The target is a DUF3574 domain-containing protein from Sphingomonadales.

Target sequence: MEYTHISRIYFGMAIPSGGAVSKEDWAAFEAENIAAYFPDGYTVLPAEGAWRDTDTGQTIHEPTIVVEVAHDGSAQTQAAIRIVATIYKTLFHQQAVMVQTARAEVGFI

Starting nanobody, numbered sequentially along its chain: DVQLQASGGGSVQAGGSLRLSCVASQNISDDVPMGWYRQVPGSQRERVALIYRDYTFYAGSVEGRFTISRDNAKNSIYLQMNNLKPEDSAVYYCRADGDNIYWGQGTQVTVSS

Backbone model:
């Protein structure tokens, strides 16, 4: 595989009905989805996000986990990214999951 | 609310074939990932195959032997299982990842050597 792209998937940890995605819930999601679809490797980055809730107009602050994947930009890989985001959105009742994809020169030294 | 009905399990000898069916109670968009999972007693469910739009994904242990397909006119997905092995014996479940996670009832597959 020639790595020509970097994608970042932004997983907000707040749950709109109340509460948050637990460490245990994240670990299960990561194992079943992230590791399964990106076996060549990925990076997990802890972060803090802020979003305007389009229904209320208020800013929501939440812990966020960012998963970064280097890949070849293939349609199969892009579908995998979309599937993982869709599953997370459903499991944890998210309004949306942000995905960023950019071209990049990726090397391993 | 979506209900899924899985069927088509049974007993076969090694090398045999089975076709599983999963029928949804209502139309499910191509943007809803659907898949087949299996579980052996004492283990967690594992994903065997998944379909999303025109893309299919398989566990390495079944790749080349199993084929997932979708028939939107019948609100159904299928799993064609060829060259079955004793280690494929499990309860098979279908799942849809729509506005909620929906599971079908299990269907037993037993492969004898």
């Amino acid at each position: 595989m020639e790595y020509t792209h970097i994608s970042r998937i932004y997983f907000g940890m707040a749950i709109p009905s109340g509460g948050a995605v637990s460490k245990e819930d994240w670990a299960a999601f990561e194992a079943e989805n992230i590791a399964a679809y990106f076996p060549d490797g990925y990076t997990v980055l802890p972060a803090e996000g802020a979003w305007r809730d389009t229904d209320t107009g208020q800013t929501i602050h939440e812990p966020t986990i960012v998963v970064e994947v280097a890949h070849d930009g293939s349609a199969q890989t892009q579908a995998a990214i979309r599937i993982v985001a869709t599953i997370y959105k459903t499991l944890f009742h998210q309004q949306a999951v942000m995905v960023q994809t950019a071209r990049a020169e990726v090397g391993f030294i | 609310d979506v209900q899924l009905q899985a069927s088509g399990g049974g007993s076969v000898q090694a090398g045999g074939s089975l076709r599983l069916s999963c029928v949804a109670s209502q139309n499910i968009s191509d943007d809803v990932p659907m898949g087949w999972y299996r579980q052996v007693p004492g283990s967690q469910r594992e994903r065997v195959a998944l379909i999303y739009r025109d893309y299919t994904f398989y566990a390495g242990s079944v790749e080349g032997r199993f084929t997932i397909s979708r028939d939107n006119a019948k609100n159904s997905i299928y799993l064609q299982m060829n060259n079955l092995k004793p280690e494929d014996s499990a309860v098979y479940y279908c799942r849809a990842d729509g506005d909620n996670i929906y599971w079908g009832q299990g269907t037993q597959v037993t492969v004898s050597s």

All structures and binding outcomes here are computer predictions, not measurements.

Q: What does phenylalanine in place of the binder's Tyr55, in CDR2, do?

A: It is predicted to boost binding greatly, and this candidate becomes the running best. The ring still rests on the target's Ala75 and Ala79 and now also meets Gln76, while binder Tyr52 gains contact with Ala79. This alanine-rich stretch of helix may suit a ring better without its hydroxyl.

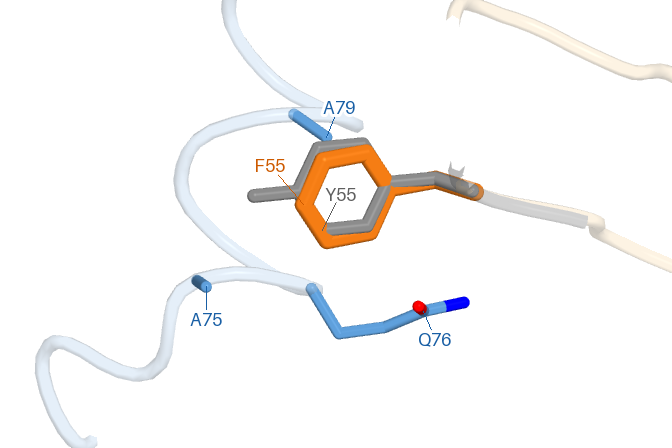
Phenylalanine (orange) in place of Tyr55 (gray), with target Ala75, Gln76 and Ala79 (blue). Each close-up shows one of several predicted models, with close polar atoms joined by dashes; the description keeps to bonds found in a majority of the models.

Q: How does tyrosine in place of the binder's Phe57, also in CDR2, fare?

A: The candidate is predicted to bind much worse and is set aside. Phe57 nestles among the target's Tyr37, Gln76, Ala79, Ala80 and Ile83, but with tyrosine the binder cannot be placed reliably. The added hydroxyl may be hard to accommodate in this design's largely nonpolar contact.

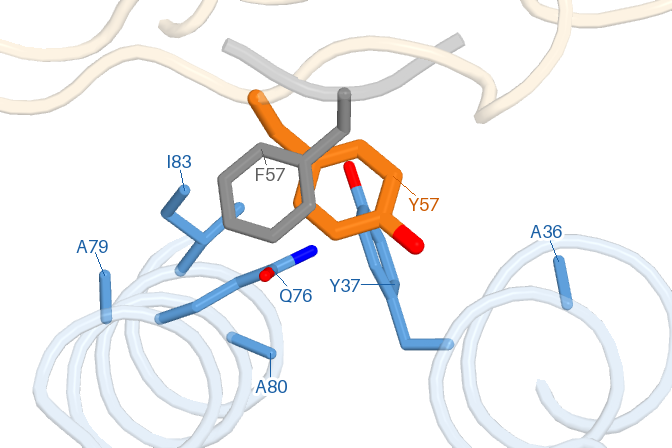
Tyrosine in place of Phe57, with target Tyr37, Gln76, Ala79, Ala80 and Ile83.

Q: What about aspartate in place of Tyr52, in the binder's CDR2?

A: This is predicted to diminish binding sharply, so Tyr52 stays. Tyrosine lies against the target's Ala79, Arg82 and Ile83. Aspartate keeps Ile83, loses Ala79 and forms a salt bridge with Arg82, which binder Arg53 now also presses against. An ion pair apparently cannot replace the ring's broad contact.

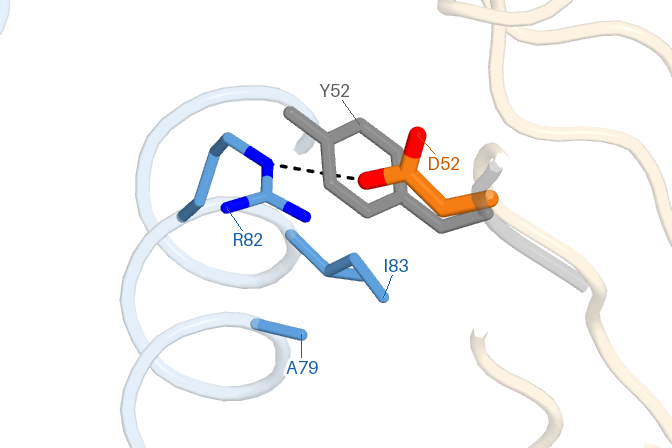
Aspartate in place of Tyr52, with target Ala79, Arg82 and Ile83.

Q: What if the binder has valine in place of Phe55 and, in CDR3, leucine in place of Gly98 and tyrosine in place of Asp99?

A: It is predicted to bind much worse, and none of these is kept. The contacts do not explain why: valine meets the same target residues as phenylalanine, leucine keeps the backbone hydrogen bond to target Thr90, and position 99 still only grazes that threonine. No single substitution can be blamed.

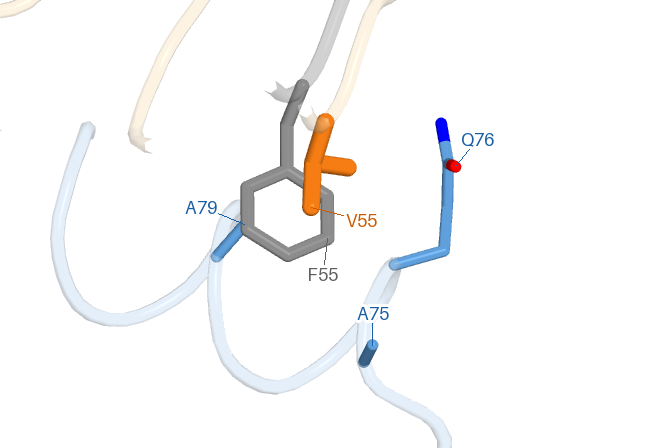
Valine in place of Phe55, with target Ala75, Gln76 and Ala79.

Q: What comes of phenylalanine in place of the binder's Tyr52?

A: Binding is predicted to diminish, and the running best stands. Both rings contact the target's Ala79, Arg82 and Ile83, so the contacts offer no explanation. The hydroxyl seems useful here, perhaps because it suits the polar surroundings of that arginine.

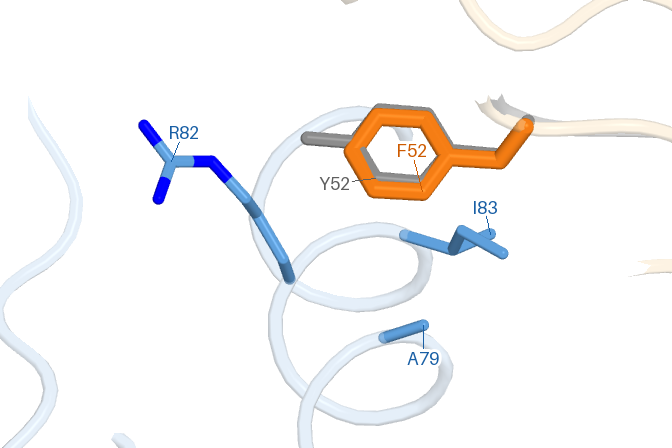
Phenylalanine in place of Tyr52, with target Ala79, Arg82 and Ile83.

Q: How does serine in place of the binder's Phe55 compare?

A: This candidate is predicted to bind worse, so Phe55 remains. Serine only brushes the target's Ala75, Gln76 and Ala79, which phenylalanine covers. A short polar side chain probably buries too little of this helix face.

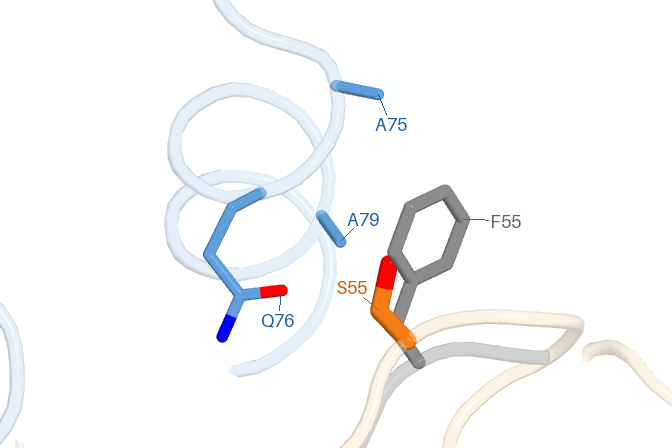
Serine in place of Phe55, with target Ala75, Gln76 and Ala79.

Q: What follows from lysine in place of the binder's Tyr52, with leucine in place of both Asn100 and Ile101 in CDR3?

A: Together they are predicted to diminish binding greatly and are dropped. In the running best, Tyr52 lies against target Arg82, Asn100 skims target Thr90 and His93, and Ile101 rests on target Leu91. The candidate has no dependable modelled arrangement. Lysine might repel the arginine, but its effect is not isolated.

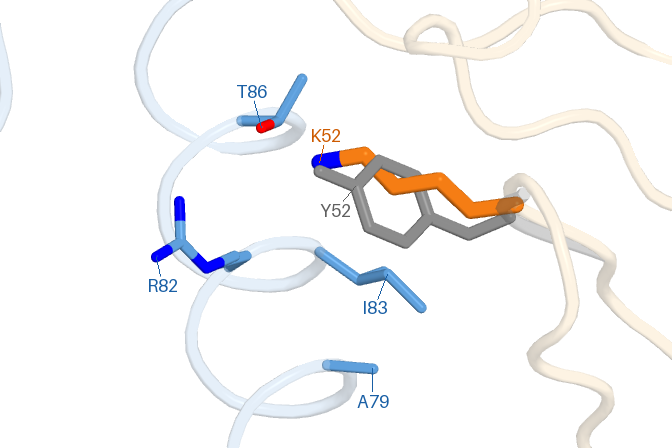
Lysine in place of Tyr52, overlaid on the earlier design's pose, with target Ala79, Arg82, Ile83 and Thr86.

Q: What does histidine in place of the binder's Phe57 do?

A: Much worse binding is predicted, and the running best is unchanged. How the binder sits becomes uncertain. Histidine's smaller, more polar ring is plausibly a poor match for the target's Tyr37, Ala80 and Ile83, which phenylalanine touches.

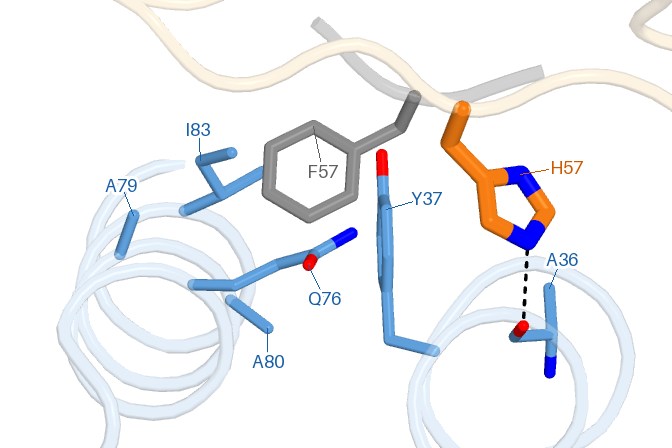
Histidine in place of Phe57, with target Tyr37, Gln76, Ala79, Ala80 and Ile83.

Q: What if the binder has leucine in place of Pro33 in CDR1, plus glutamate in place of Leu50 and methionine in place of Phe57 in CDR2?

A: It is predicted to bind far worse, and all three are discarded. No trustworthy complex emerges. Beforehand, Pro33 touches target Thr86, while Leu50 and Phe57 share target Ile83. A charge beside that isoleucine or the loss of the ring could each be costly.

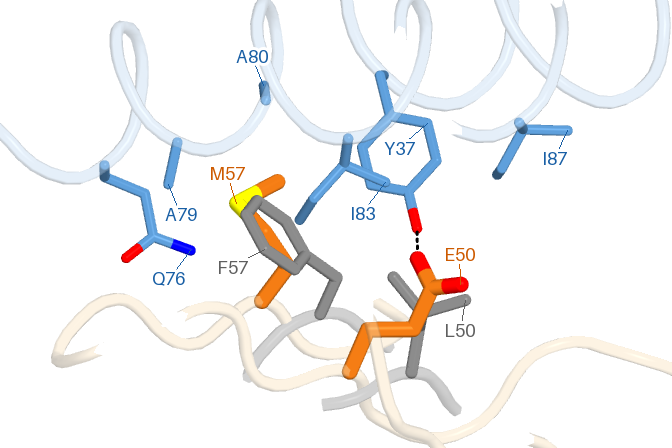
Methionine in place of Phe57 and glutamate in place of Leu50, with target Tyr37, Ala80, Ile83 and Ile87.

Q: How does the binder fare with tyrosine in place of Phe57 and, in CDR3, tyrosine in place of Asp97 and valine in place of Ile101?

A: The combination is predicted to boost binding and becomes the running best. Tyr57 loses contact with target Ala79 but hydrogen-bonds to the target backbone at Gln76 and Ala80. Where Asp97 meets only target Ile87, Tyr97 also spreads over Thr90 and Leu91, both of which Val101 touches too. In the framework, the binder's own Tyr37 gains a hydrogen bond to target Glu32, and binder Arg47 a salt bridge to it. Binder Leu50 now meets the target's Tyr37.

Tyr57 alone is strongly disfavored, so its effect depends on its company. The CDR3 substitutions may help seat the binder so that the hydroxyl finds partners, though none can be credited individually.

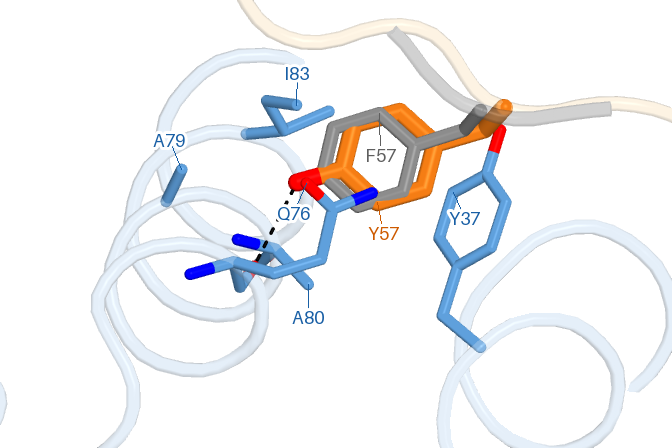
Tyrosine in place of Phe57, with target Tyr37, Gln76, Ala79, Ala80 and Ile83.

Q: What about aspartate in place of the binder's Gly98?

A: It is predicted to diminish binding greatly, so glycine stays. The backbone hydrogen bond to target Thr90 survives, and binder Tyr52 loses target Ala79, which hardly explains so large a drop. The loop may need a backbone shape that glycine adopts most easily.

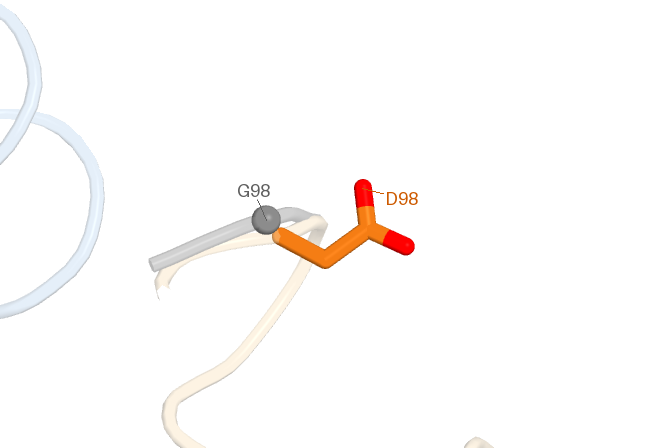
Aspartate in place of Gly98, with no target residue near enough to be drawn.

Q: What happens with valine in place of the binder's Leu50, arginine in place of Tyr97 and glutamine in place of Val101?

A: Predicted binding is about the same, and the running best is retained. Val50 keeps target Ile83 but loses target Tyr37, Arg97 only grazes target Ile87 and Thr90, and Gln101 has no lasting contact. The binder shifts and gives up its links to target Glu32. In exchange, its Arg47 lies against target Tyr37 and hydrogen-bonds to the backbone of target Ala36, and its Tyr52 reaches target Thr86. These gains may offset the losses.

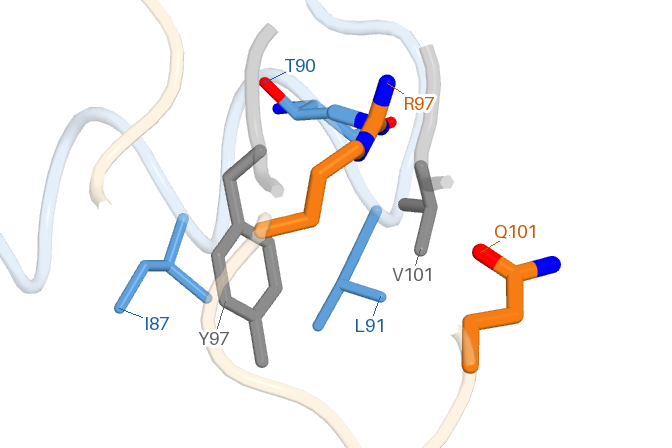
Arginine in place of Tyr97 and glutamine in place of Val101, with target Ile87, Thr90 and Leu91.

Q: What does proline in place of the binder's Gly98 do?

A: The candidate is predicted to bind much worse and is not kept. The backbone hydrogen bond to target Thr90 disappears, as do hydrogen bonds from the framework to target Glu32 and Tyr37, and binder Tyr97 leaves target Leu91. Proline has no amide hydrogen and restricts the backbone. Since the leucine and aspartate candidates keep the Thr90 bond yet also fare badly, loop shape is a likelier common cause than that bond alone.

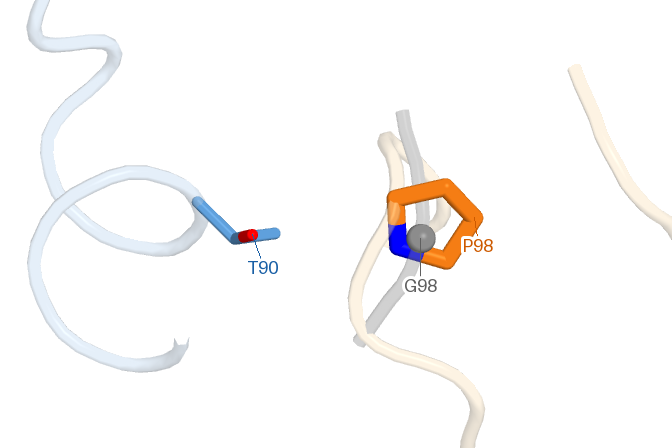
Proline in place of Gly98, with target Thr90.

Q: What if the binder has isoleucine in place of Asp31 in CDR1, phenylalanine in place of Tyr57 and isoleucine in place of Val101?

A: These are predicted to diminish binding, so the running best holds. Ile31 loses aspartate's faint touch on target Thr86, and Ile101 has the same partners as valine. Phe57 regains target Ala79 but cannot hydrogen-bond to the backbone of Gln76 and Ala80. That loss is a plausible cause, although it is not isolated.

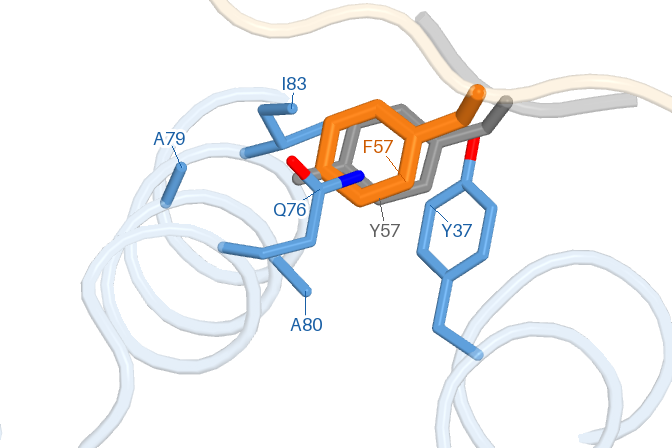
Phenylalanine in place of Tyr57, with target Tyr37, Gln76, Ala79, Ala80 and Ile83.

Q: What comes of isoleucine in place of Arg95, in the binder's CDR3?

A: This candidate is predicted to bind better and takes over as the running best. Arginine only brushes target Leu91, and isoleucine makes no persistent target contact, so the contacts do not explain the gain. A β-branched residue may steady the base of CDR3, or removing a charge near a nonpolar patch may help.

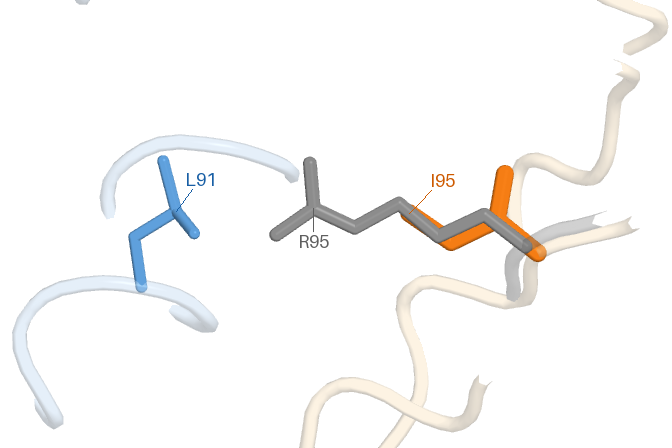
Isoleucine in place of Arg95, with target Leu91.

Q: How does glycine in place of the binder's Tyr57 fare?

A: Worse binding is predicted, and Tyr57 stays. The ring's packing and hydrogen bonds vanish, along with binder Thr56's backbone hydrogen bond to target Gln76 and binder Tyr52's contact with target Ala79. Binder Phe55 leaves target Ala75 and reaches target Tyr37 and Ile83, perhaps softening the loss by partly filling the vacancy.

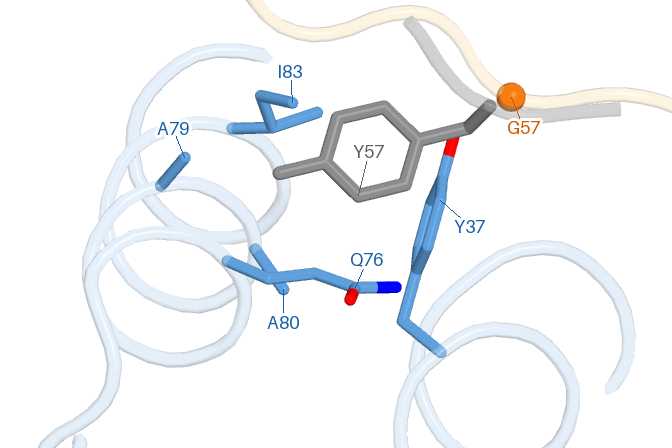
Glycine in place of Tyr57, with target Tyr37, Gln76, Ala79, Ala80 and Ile83.

Q: What follows from tryptophan in place of Arg53 in the binder's CDR2, valine in place of Phe55 and glutamine in place of Tyr97?

A: The set is predicted to diminish binding greatly and is dropped. The binder's position can no longer be modelled with confidence. Replacing Arg53 removes a positive charge near target Arg82, but adds bulk, while the other substitutions strip rings from the target patches around Ala79 and Ile87. Their separate effects are unknown.

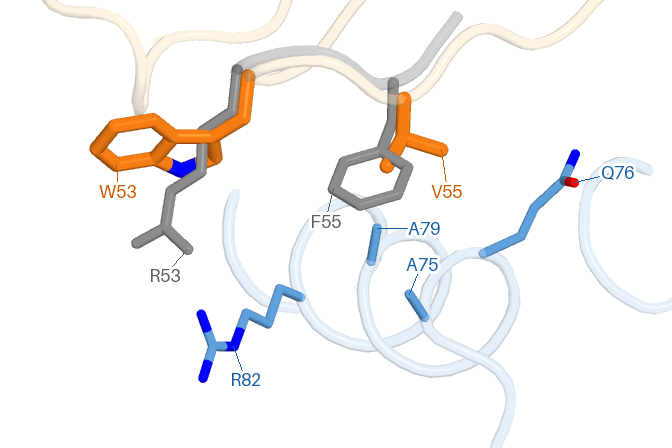
Valine in place of Phe55 and tryptophan in place of Arg53, with target Ala75, Gln76, Ala79 and Arg82.

The best design overall carries phenylalanine in place of Tyr55, tyrosine in place of Phe57, isoleucine in place of Arg95, tyrosine in place of Asp97 and valine in place of Ile101. It is predicted to bind far better than the starting nanobody, with a confidently modelled interface.

Final sequence: DVQLQASGGGSVQAGGSLRLSCVASQNISDDVPMGWYRQVPGSQRERVALIYRDFTYYAGSVEGRFTISRDNAKNSIYLQMNNLKPEDSAVYYCIAYGDNVYWGQGTQVTVSS

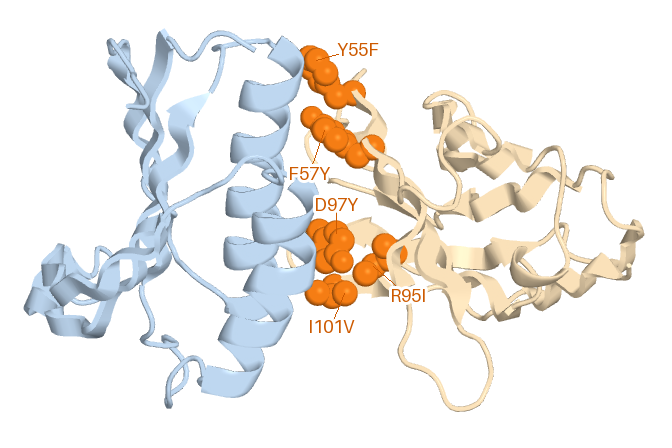
The whole final complex, with the target pale blue, the binder pale orange and the side chains that differ from the start as orange spheres.

Against this target, the predictions favor aromatic side chains laid along the helical face from Ala75 to Leu91. In the binder's CDR2, that means tyrosine at 52 against target Ala79, Arg82 and Ile83, phenylalanine at 55 over target Ala75, Gln76 and Ala79, and a six-membered ring at 57 among target Tyr37, Ala80 and Ile83. Tyrosine at 57 is favored only in the company of binder Tyr97 and Val101.

In CDR3, the predictions favor isoleucine at 95 and glycine at 98, whose backbone bonds to target Thr90. Tyrosine at 97 covers target Ile87 and Thr90, though a shifted candidate does about as well without it. Binder Pro33 and Leu50 add nonpolar contact, and the binder's framework Tyr37 and Arg47 supply polar partners for target Glu32.

The predictions disfavor replacing the binder's Gly98, putting a charge at 52, shrinking 55 or 57, and placing histidine at 57. They also suggest judging each hydroxyl in context: it is better absent from the ring at 55, better present at 52, and dependent on the rest of the binder at 57.